Designing a nanobody against Cmr5

A binder at this site on Cmr5, a CRISPR type III-B protein from Bacillaceae, faces a mixed chemical problem. The surface is mostly helical, with nonpolar side chains lying among charges of both signs, and covering the first risks stripping water from the second. Structures and outcomes here all come from computer prediction, with no assay behind them.

Target sequence: MKSLDAHYANIALQSIQELEKSDEAFKTSFGSLCHQFPSMVRLNGLRLTVAFYESKKENTAHARYLAGLKAALGVSISANDIPERGAEYRRMTEQALRASIWFKRYAEAILKCSPTSEPVREGDV

Starting nanobody sequence: QVQLQESGGGLVQAGGSLRLSCAASERTFLIFIMGWFRQGPGKEREFAAAIAWFEGNTYYADSVKGRFTISRDNDKNTVYLQMNSLKPDDTAVYYCAASPYYGSDGYDDPSRYNYWGQGTQVTVSS

This is the structural model for those sequences.
């Protein structure tokens, strides 16, 4: 029997562990999305954050992040389907934040991305 | 693990057509690329076609260009291989494969693909 956090951790690990063989530019981009998502949710709310990621779905990193998040939450997560207010919105936001923290933790551990350090490459300022 | 199941193989006369399907299940959020490989009698496994799962870009081996078409249905987690103008040399076991990681090339490299189906036999009689 698994808790919700154990489920979120397992999905996040699977999603990120398989990216280890991806090229470095993609890993850097995906790691940045993992760091930014929970902060954007706290600042702008879940609905607007998901809408922003959906607007970027031609970008493979954004599409992959949303696919992983949907798998962790077990529901279709679309800006149009997210409640606008109330207890259900708050519950969904809490669940999304909890799941996103596992993606962030594994991005730091496996992809070697940190919110306090700049990426190791020329041109990052 | 991603689970892949091929179908649609069979016997066909030269010049005929077949459509192969590959349904993905279990952890399908891991898929970046789906591909088809084939292994003919006494031959090494070779690349036939691939499709980038999110972007939709397609790639073909020279030997099948213009005759085979790969496509996908994201809602059904399924890829298809439409094979037209079939030749006896197309006789092979066809394998569906999936890659869980992103790279700028290597769509034709079997080592890129972590998940494989069991294969479906295609036989083209002369």
């Amino acid at each position: 029997m698994k808790s919700l956090d154990a489920h979120y951790a397992n999905i996040a690990l699977q999603s990120i562990q398989e990216l280890e063989k991806s090229d470095e530019a993609f890993k850097t981009s995906f790691g940045s999305l993992c760091h930014q998502f929970p902060s954007m949710v706290r600042l702008n709310g879940l609905r607007l954050t998901v809408a922003f990621y959906e607007s970027k779905k031609e970008n493979t990193a954004h599409a992959r992040y949303l696919a992983g998040l949907k798998a962790a939450l077990g529901v279709s997560i679309s800006a149009n389907d997210i409640p606008e207010r109330g207890a259900e919105y708050r519950r969904m936001t809490e669940q999304a934040l909890r799941a996103s923290i596992w993606f962030k933790r594994y991005a730091e551990a496996i992809l070697k991305c940190s919110p306090t350090s700049e990426p190791v490459r020329e041109g990052d300022v | 693990q991603v689970q892949l199941q091929e179908s649609g193989g069979g016997l066909v006369q030269a010049g005929g057509s077949l459509r192969l399907s590959c349904a993905a299940s279990e952890r399908t959020f891991l898929i970046f690329i789906m591909g088809w490989f084939r292994q003919g009698p006494g031959k090494e496994r070779e690349f036939a076609a691939a499709i980038a799962w999110f972007e939709g870009n397609t790639y073909y081996a020279d030997s099948v260009k213009g005759r085979f078409t790969i496509s996908r249905d994201n809602d059904k987690n399924t890829v298809y291989l439409q094979m037209n103008s079939l030749k006896p040399d197309d006789t092979a076991v066809y394998y569906c494969a999936a890659s869980p990681y992103y790279g700028s090339d290597g769509y034709d490299d079997p080592s890129r693909y972590n998940y494989w189906g069991q294969g479906t036999q295609v036989t083209v009689s002369s």

Numbering is sequential along each chain, not by an antibody scheme. Substitutions are always in the binder, and each round is compared with the baseline, the best design so far.

Round 1 makes L30Y in CDR1, where leucine packs against the target's E18. The predicted binding outlook is strongly negative. The model cannot place the variant reliably, perhaps because the ring is too bulky here.

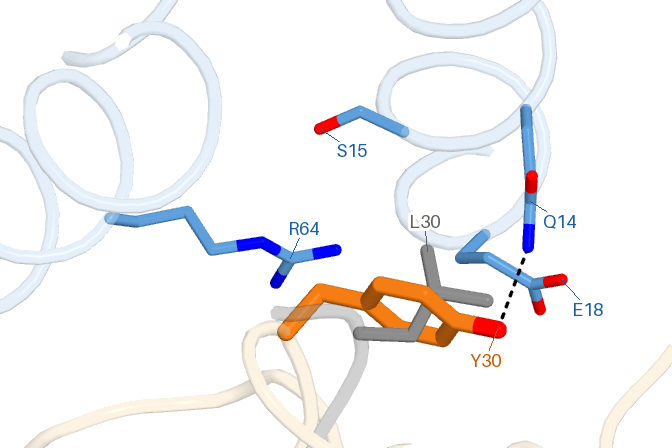
L30Y near target Q14, S15, E18 and R64, with the old side chain gray, the new one orange and target residues blue. Dashes in these pictures mark polar contacts in a single prediction; the text counts only contacts that most of the models share.

Round 2 makes P100A in CDR3. Proline touches target E18, and its backbone hydrogen-bonds to R64. With alanine, predicted binding goes up, and this becomes the baseline. The E18 contact stays and the hydrogen bond goes, so contacts do not explain the gain; removing proline's constraint may let the loop settle better.

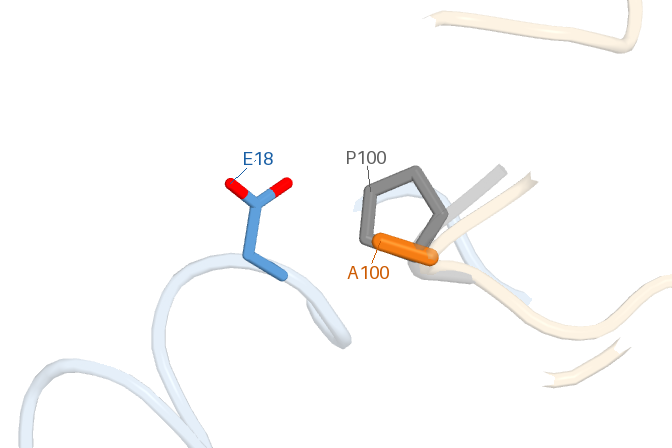
P100A beside target E18.

Round 3 combines Y101H, G103S, S104K and R112E. Y101 rests on target K21 and S22, G103 and S104 graze D23, and R112 has no lasting contact. Together they leave the predicted interaction about the same and are not kept. H101 preserves the packing, while the backbones of K104 and A100 bond to target D23 and R64, respectively.

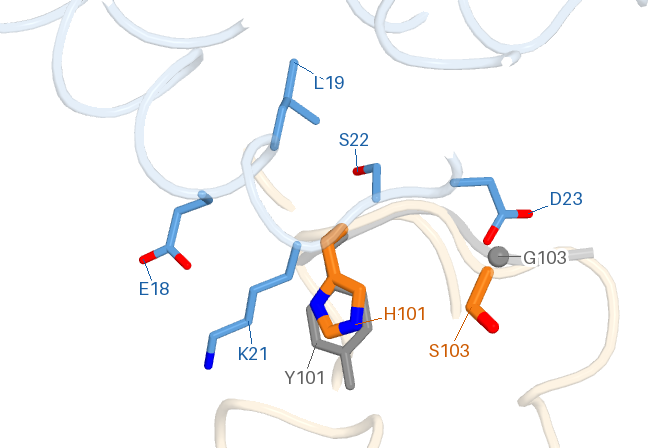
Y101H and G103S with target E18, L19, K21, S22 and D23.

Round 4 makes Y101R, replacing the ring on target K21 and S22. Predicted binding is severely compromised. No dependable complex emerges, so the cause is uncertain, though this version of the binder may accommodate a positive charge near K21 poorly.

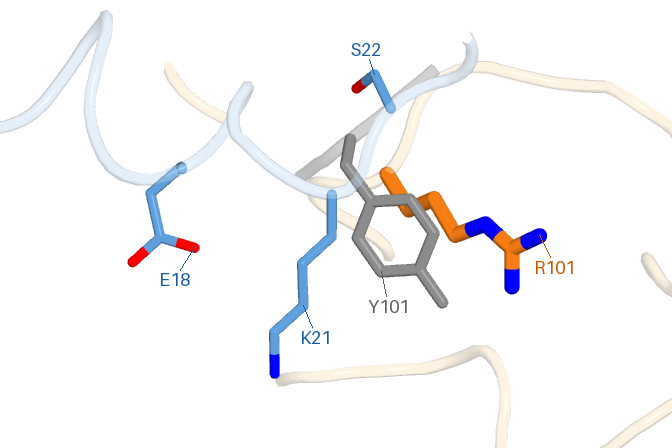
Y101R near target E18, K21 and S22.

Round 5 makes Y115E in CDR3, where tyrosine hydrogen-bonds to target E18. The outlook for binding is likely negative. E115 makes no lasting contact, plausibly because the carboxylates repel.

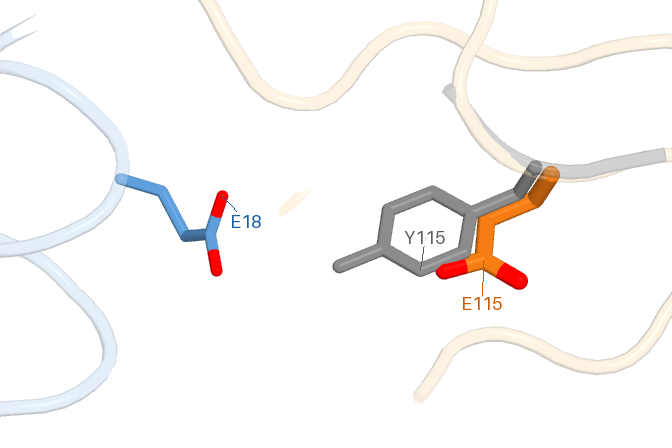
Y115E near target E18.

Round 6 makes F54Y in CDR2, whose ring lies on target A63 and R64. Binding is expected to stay flat, and the baseline stands. Tyrosine keeps that packing and also reaches T60, suggesting room for a hydroxyl but little reward.

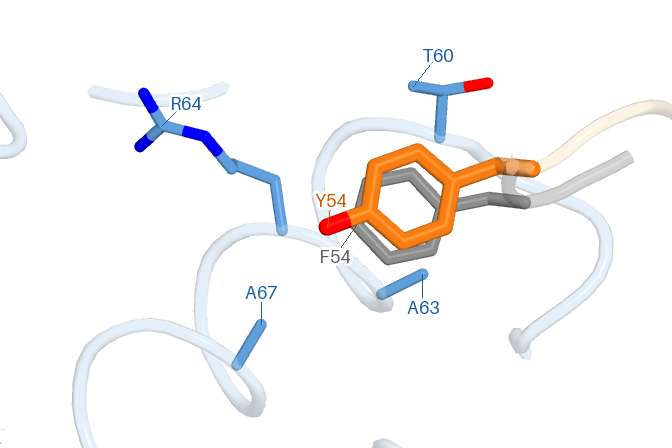
F54Y against target T60, A63, R64 and A67.

Round 7 combines R27S, L30Q, F54Y and A100E. R27 hydrogen-bonds to target Q14, L30 touches S15 and E18, F54 covers A63 and R64, and A100 meets E18. The set greatly weakens the predicted interaction, leaving no trustworthy pose. F54Y is tolerated alone, so suspicion falls on the others, including an acid placed beside E18.

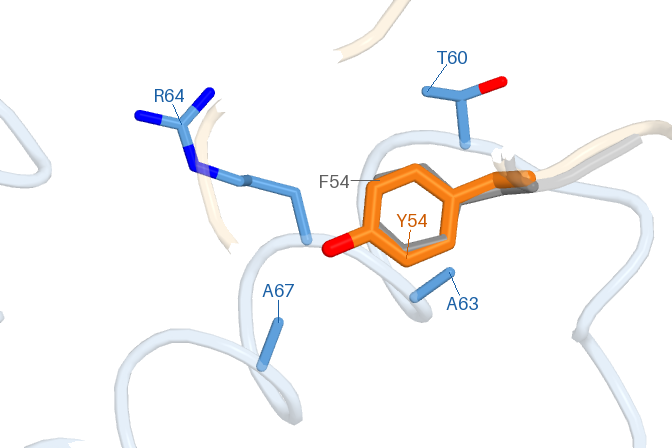
F54Y with target T60, A63, R64 and A67, the variant laid onto the earlier design's pose.

Round 8 makes F32S in CDR1, removing a ring that packs on target L19, F26, T60 and R64. Binding would probably be untouched, and the baseline stays. S32 has no lasting contact and A100 leaves E18, but binder Y102 now reaches L19 and hydrogen-bonds to R64, apparently compensating.

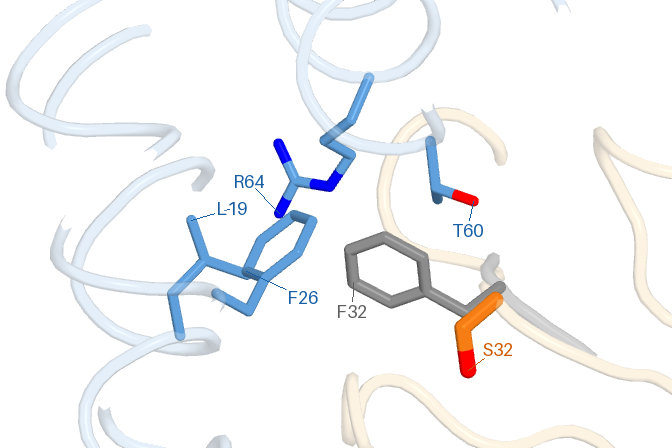
F32S with target L19, F26, T60 and R64.

Round 9 combines F54L, Y101G, Y102I and S104A. F54 lies on target A63 and R64, Y101 on K21 and S22, and S104 brushes D23. Y102 packs on D23, F26 and T60 and makes backbone hydrogen bonds at S22 and D23. The predicted outlook is strongly negative, with no reliable placement. Losing so much aromatic surface may be responsible, but no substitution can be singled out.

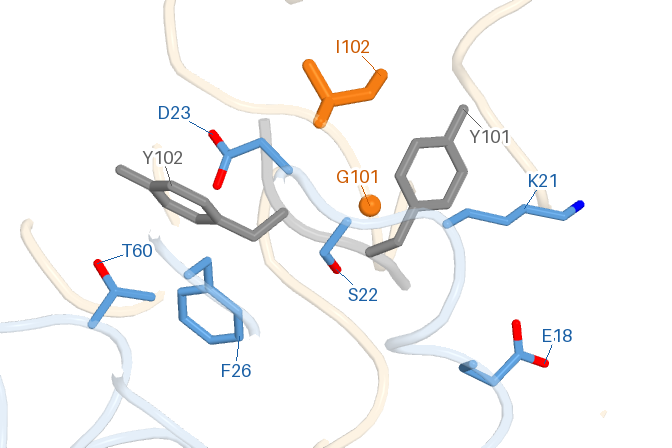
Y102I and Y101G near target K21, S22, D23, F26 and T60, the variant laid onto the earlier design's pose.

Round 10 makes N114L at a CDR3 position that only grazes target E18. Predicted binding goes down sharply. Leucine brushes E18 and K21, and binder L30 loses E18. These small shifts hardly explain the drop, though a nonpolar group may sit poorly between charges.

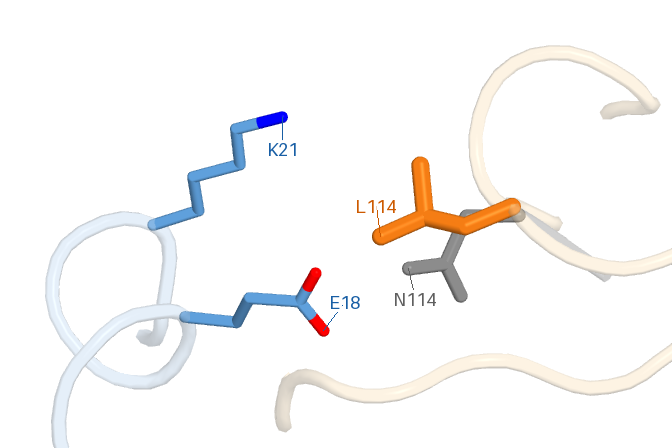
N114L near target E18 and K21.

Round 11 combines R27N, F32E, Y101T and Y102D. R27 bonds to target Q14, F32 covers L19, F26, T60 and R64, Y101 rests on K21 and S22, and Y102 holds S22, D23, F26 and T60. The predicted interaction weakens drastically, and the model finds no convincing arrangement. Acids facing nonpolar L19 and F26 are a plausible but unisolated cause.

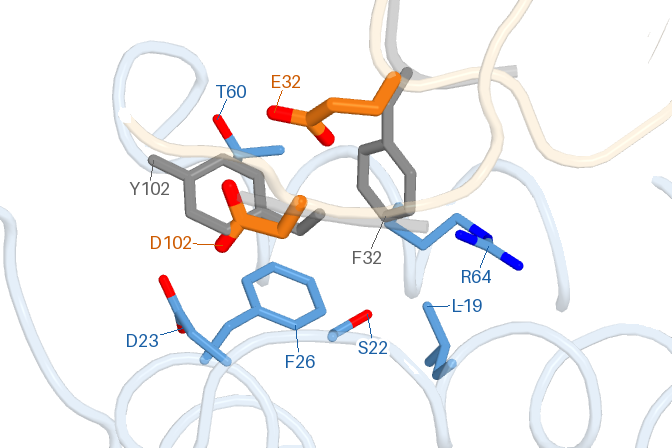
Y102D and F32E near target L19, D23, F26, T60 and R64, the variant laid onto the earlier design's pose.

Round 12 combines F32S, F54Y, E55D and G103S. F32 covers target L19, F26, T60 and R64, F54 lies on A63 and R64, E55 hydrogen-bonds to T60, and G103 grazes D23. Binding would probably be improved, and all four enter the baseline. S32 and the A100 backbone bond to target R64, Y54 adds packing on T60, D55 keeps its bond, and S103 still grazes D23. Binder L30 shifts from E18 to Q14, and Y115 releases E18. F32S and F54Y are each neutral alone, so the gain may come from the others or from the combination.

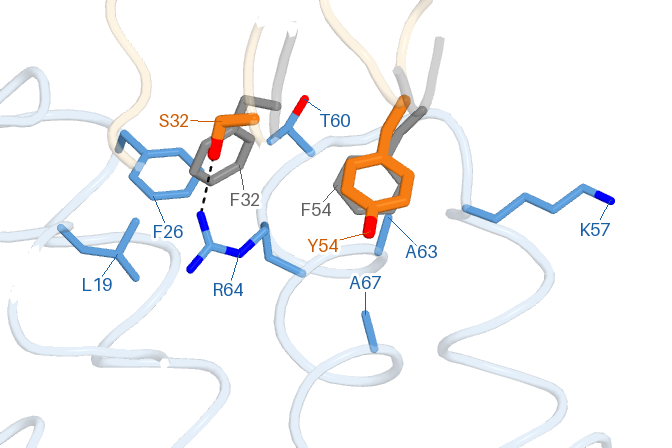
F54Y and F32S with target L19, F26, T60, A63, R64 and A67.

Round 13 makes S104K, where the backbone hydrogen-bonds to target D23. The binding outlook is likely neutral, and serine stays. Lysine keeps that bond, which needs no particular side chain.

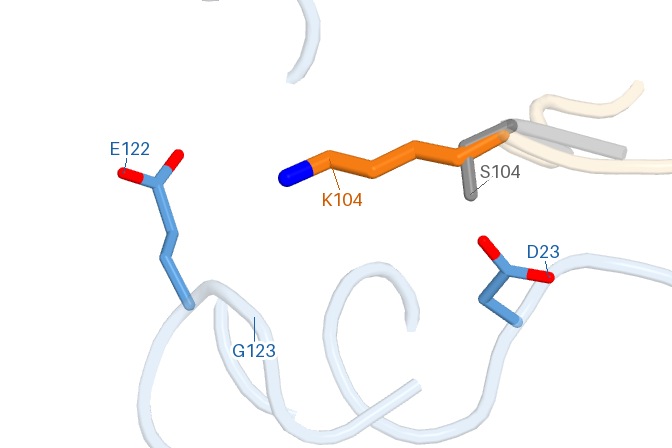
S104K with target D23, E122 and G123.

Round 14 combines F29Y, L30F, D55E and S104N. F29 nestles among target I11, Q14, S15, A67, G68 and A71, and L30 touches Q14; both backbones bond to R64. D55 bonds to T60 and S104 to D23. Predicted binding falls steeply. Those hydrogen bonds survive and Y29 adds one to Q14, but Y29 loses S15 and G68, while F30 and R27 lose Q14. Larger CDR1 side chains may spoil a close fit, though none is tested alone here.

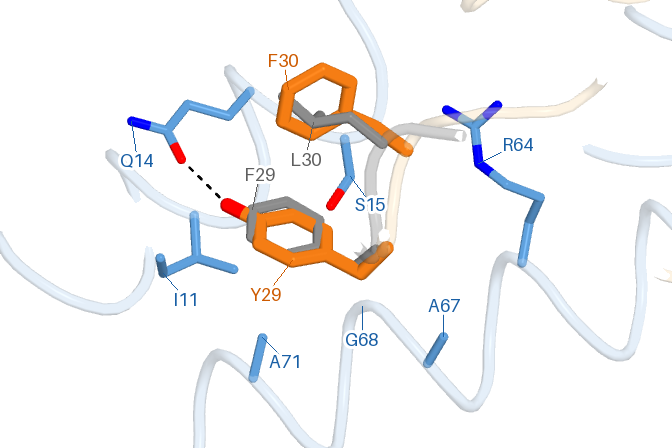
F29Y and L30F with target I11, Q14, S15, R64, A67, G68 and A71.

Round 15 returns to Y101R, with tyrosine still on target K21 and S22. This time it strengthens the predicted interaction and joins the baseline. Arginine packs on K21 despite their like charges, so its contacts do not explain the gain. The contrast with round 4 suggests that the effect depends on the substitutions from round 12.

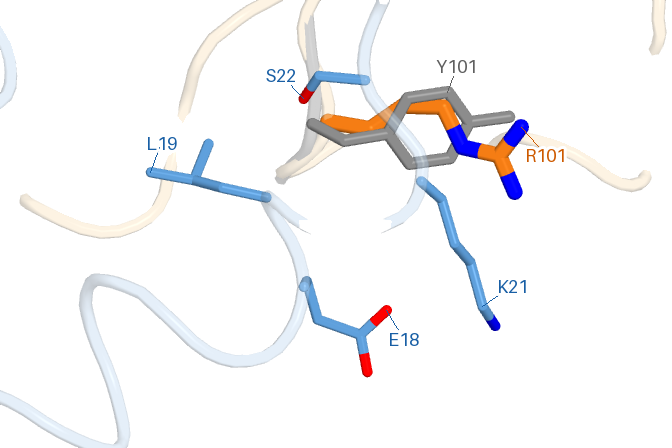
Y101R with target E18, L19, K21 and S22.

Round 16 retries S104K, with serine now bonding to target D23 through both backbone and side chain. Binding would probably be unchanged, and serine stays. Lysine retains only the backbone bond, suggesting that the hydroxyl adds little.

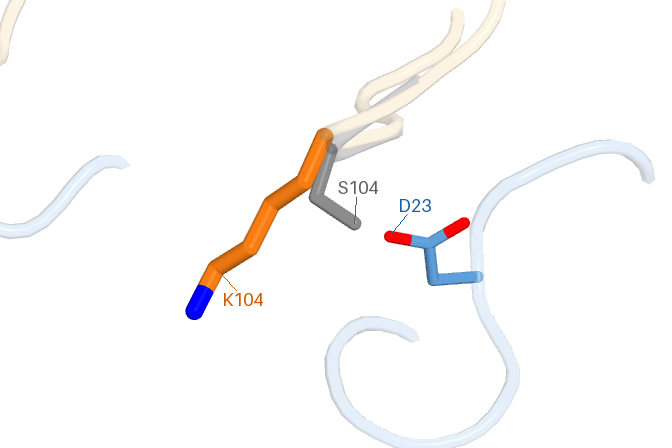
S104K beside target D23.

Round 17 makes Y54D, replacing the ring on target T60, A63 and R64. The predicted outlook is strongly negative. Aspartate merely skims T60 and A63, and binder L30 and S32 lose their bonds to R64. Broad packing seems to matter more here than a charge opposite to arginine's.

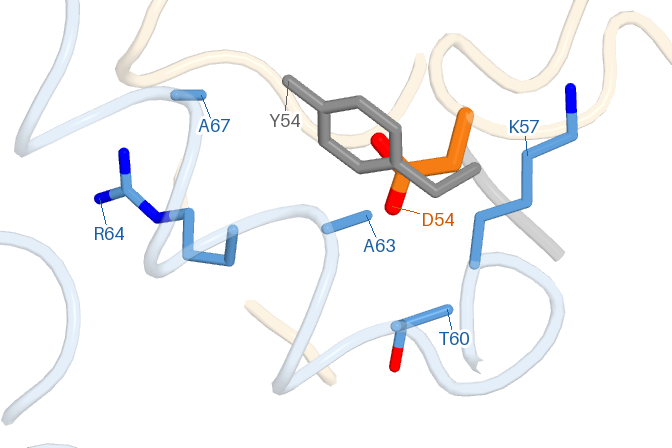
Y54D with target K57, T60, A63, R64 and A67.

Round 18 makes R27P, where arginine hydrogen-bonds to target Q14. Binding is expected to go down. Proline makes no lasting contact, and the L30 backbone loses target R64, possibly because proline both lacks a donor and restricts CDR1.

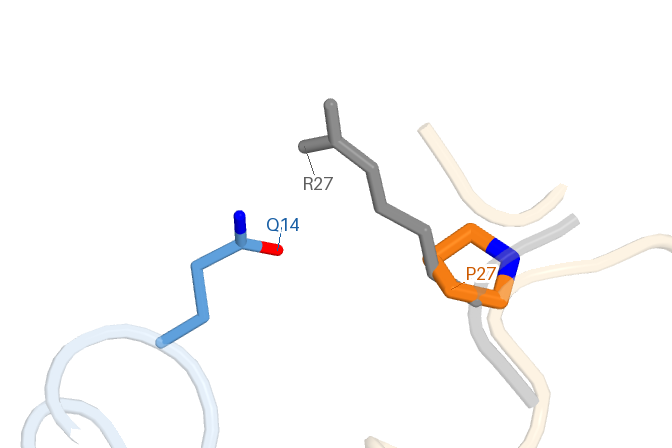
R27P near target Q14.

The best design is the round 15 baseline, carrying F32S, F54Y, E55D, A100 from P100A, Y101R and G103S. It has a confidently modelled interface and is predicted to bind far better than the start.

Final sequence: QVQLQESGGGLVQAGGSLRLSCAASERTFLISIMGWFRQGPGKEREFAAAIAWYDGNTYYADSVKGRFTISRDNDKNTVYLQMNSLKPDDTAVYYCAASARYSSDGYDDPSRYNYWGQGTQVTVSS

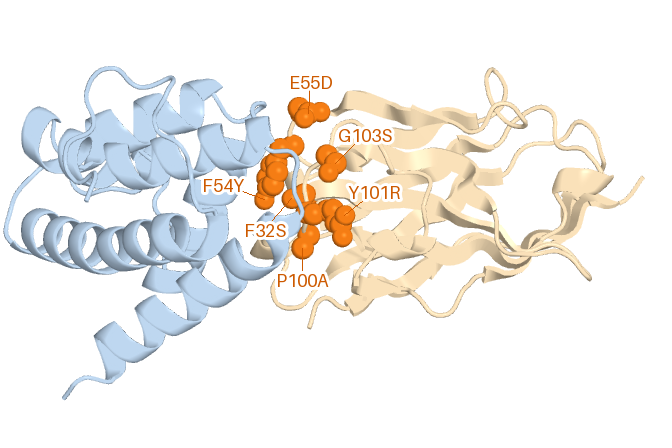
The final complex, with the target pale blue, the binder pale orange and side chains that differ from the start as orange spheres.

The predictions favor a binder that covers the target's helices with rings and surrounds R64 with hydrogen-bond partners. That means phenylalanine or tyrosine at binder position 54 over A63 and R64, and a hydrogen-bonding arginine at 27 for Q14. F29 in the patch between I11 and A71, and Y102 against F26 and T60, also appear to carry the interface, although they are changed only in groups. The favored design has small residues at 32 and 100, aspartate at 55 for T60, and a CDR3 backbone that grips S22 and D23, with either serine or lysine at 104. Arginine at 101 is favored only alongside the round 12 substitutions.

The predictions argue against a bulky ring at 30, proline at 27, an acid at 54 or 115, and leucine at 114. They also favor retesting a substitution once the rest of the binder has changed, since its effect on this surface can reverse.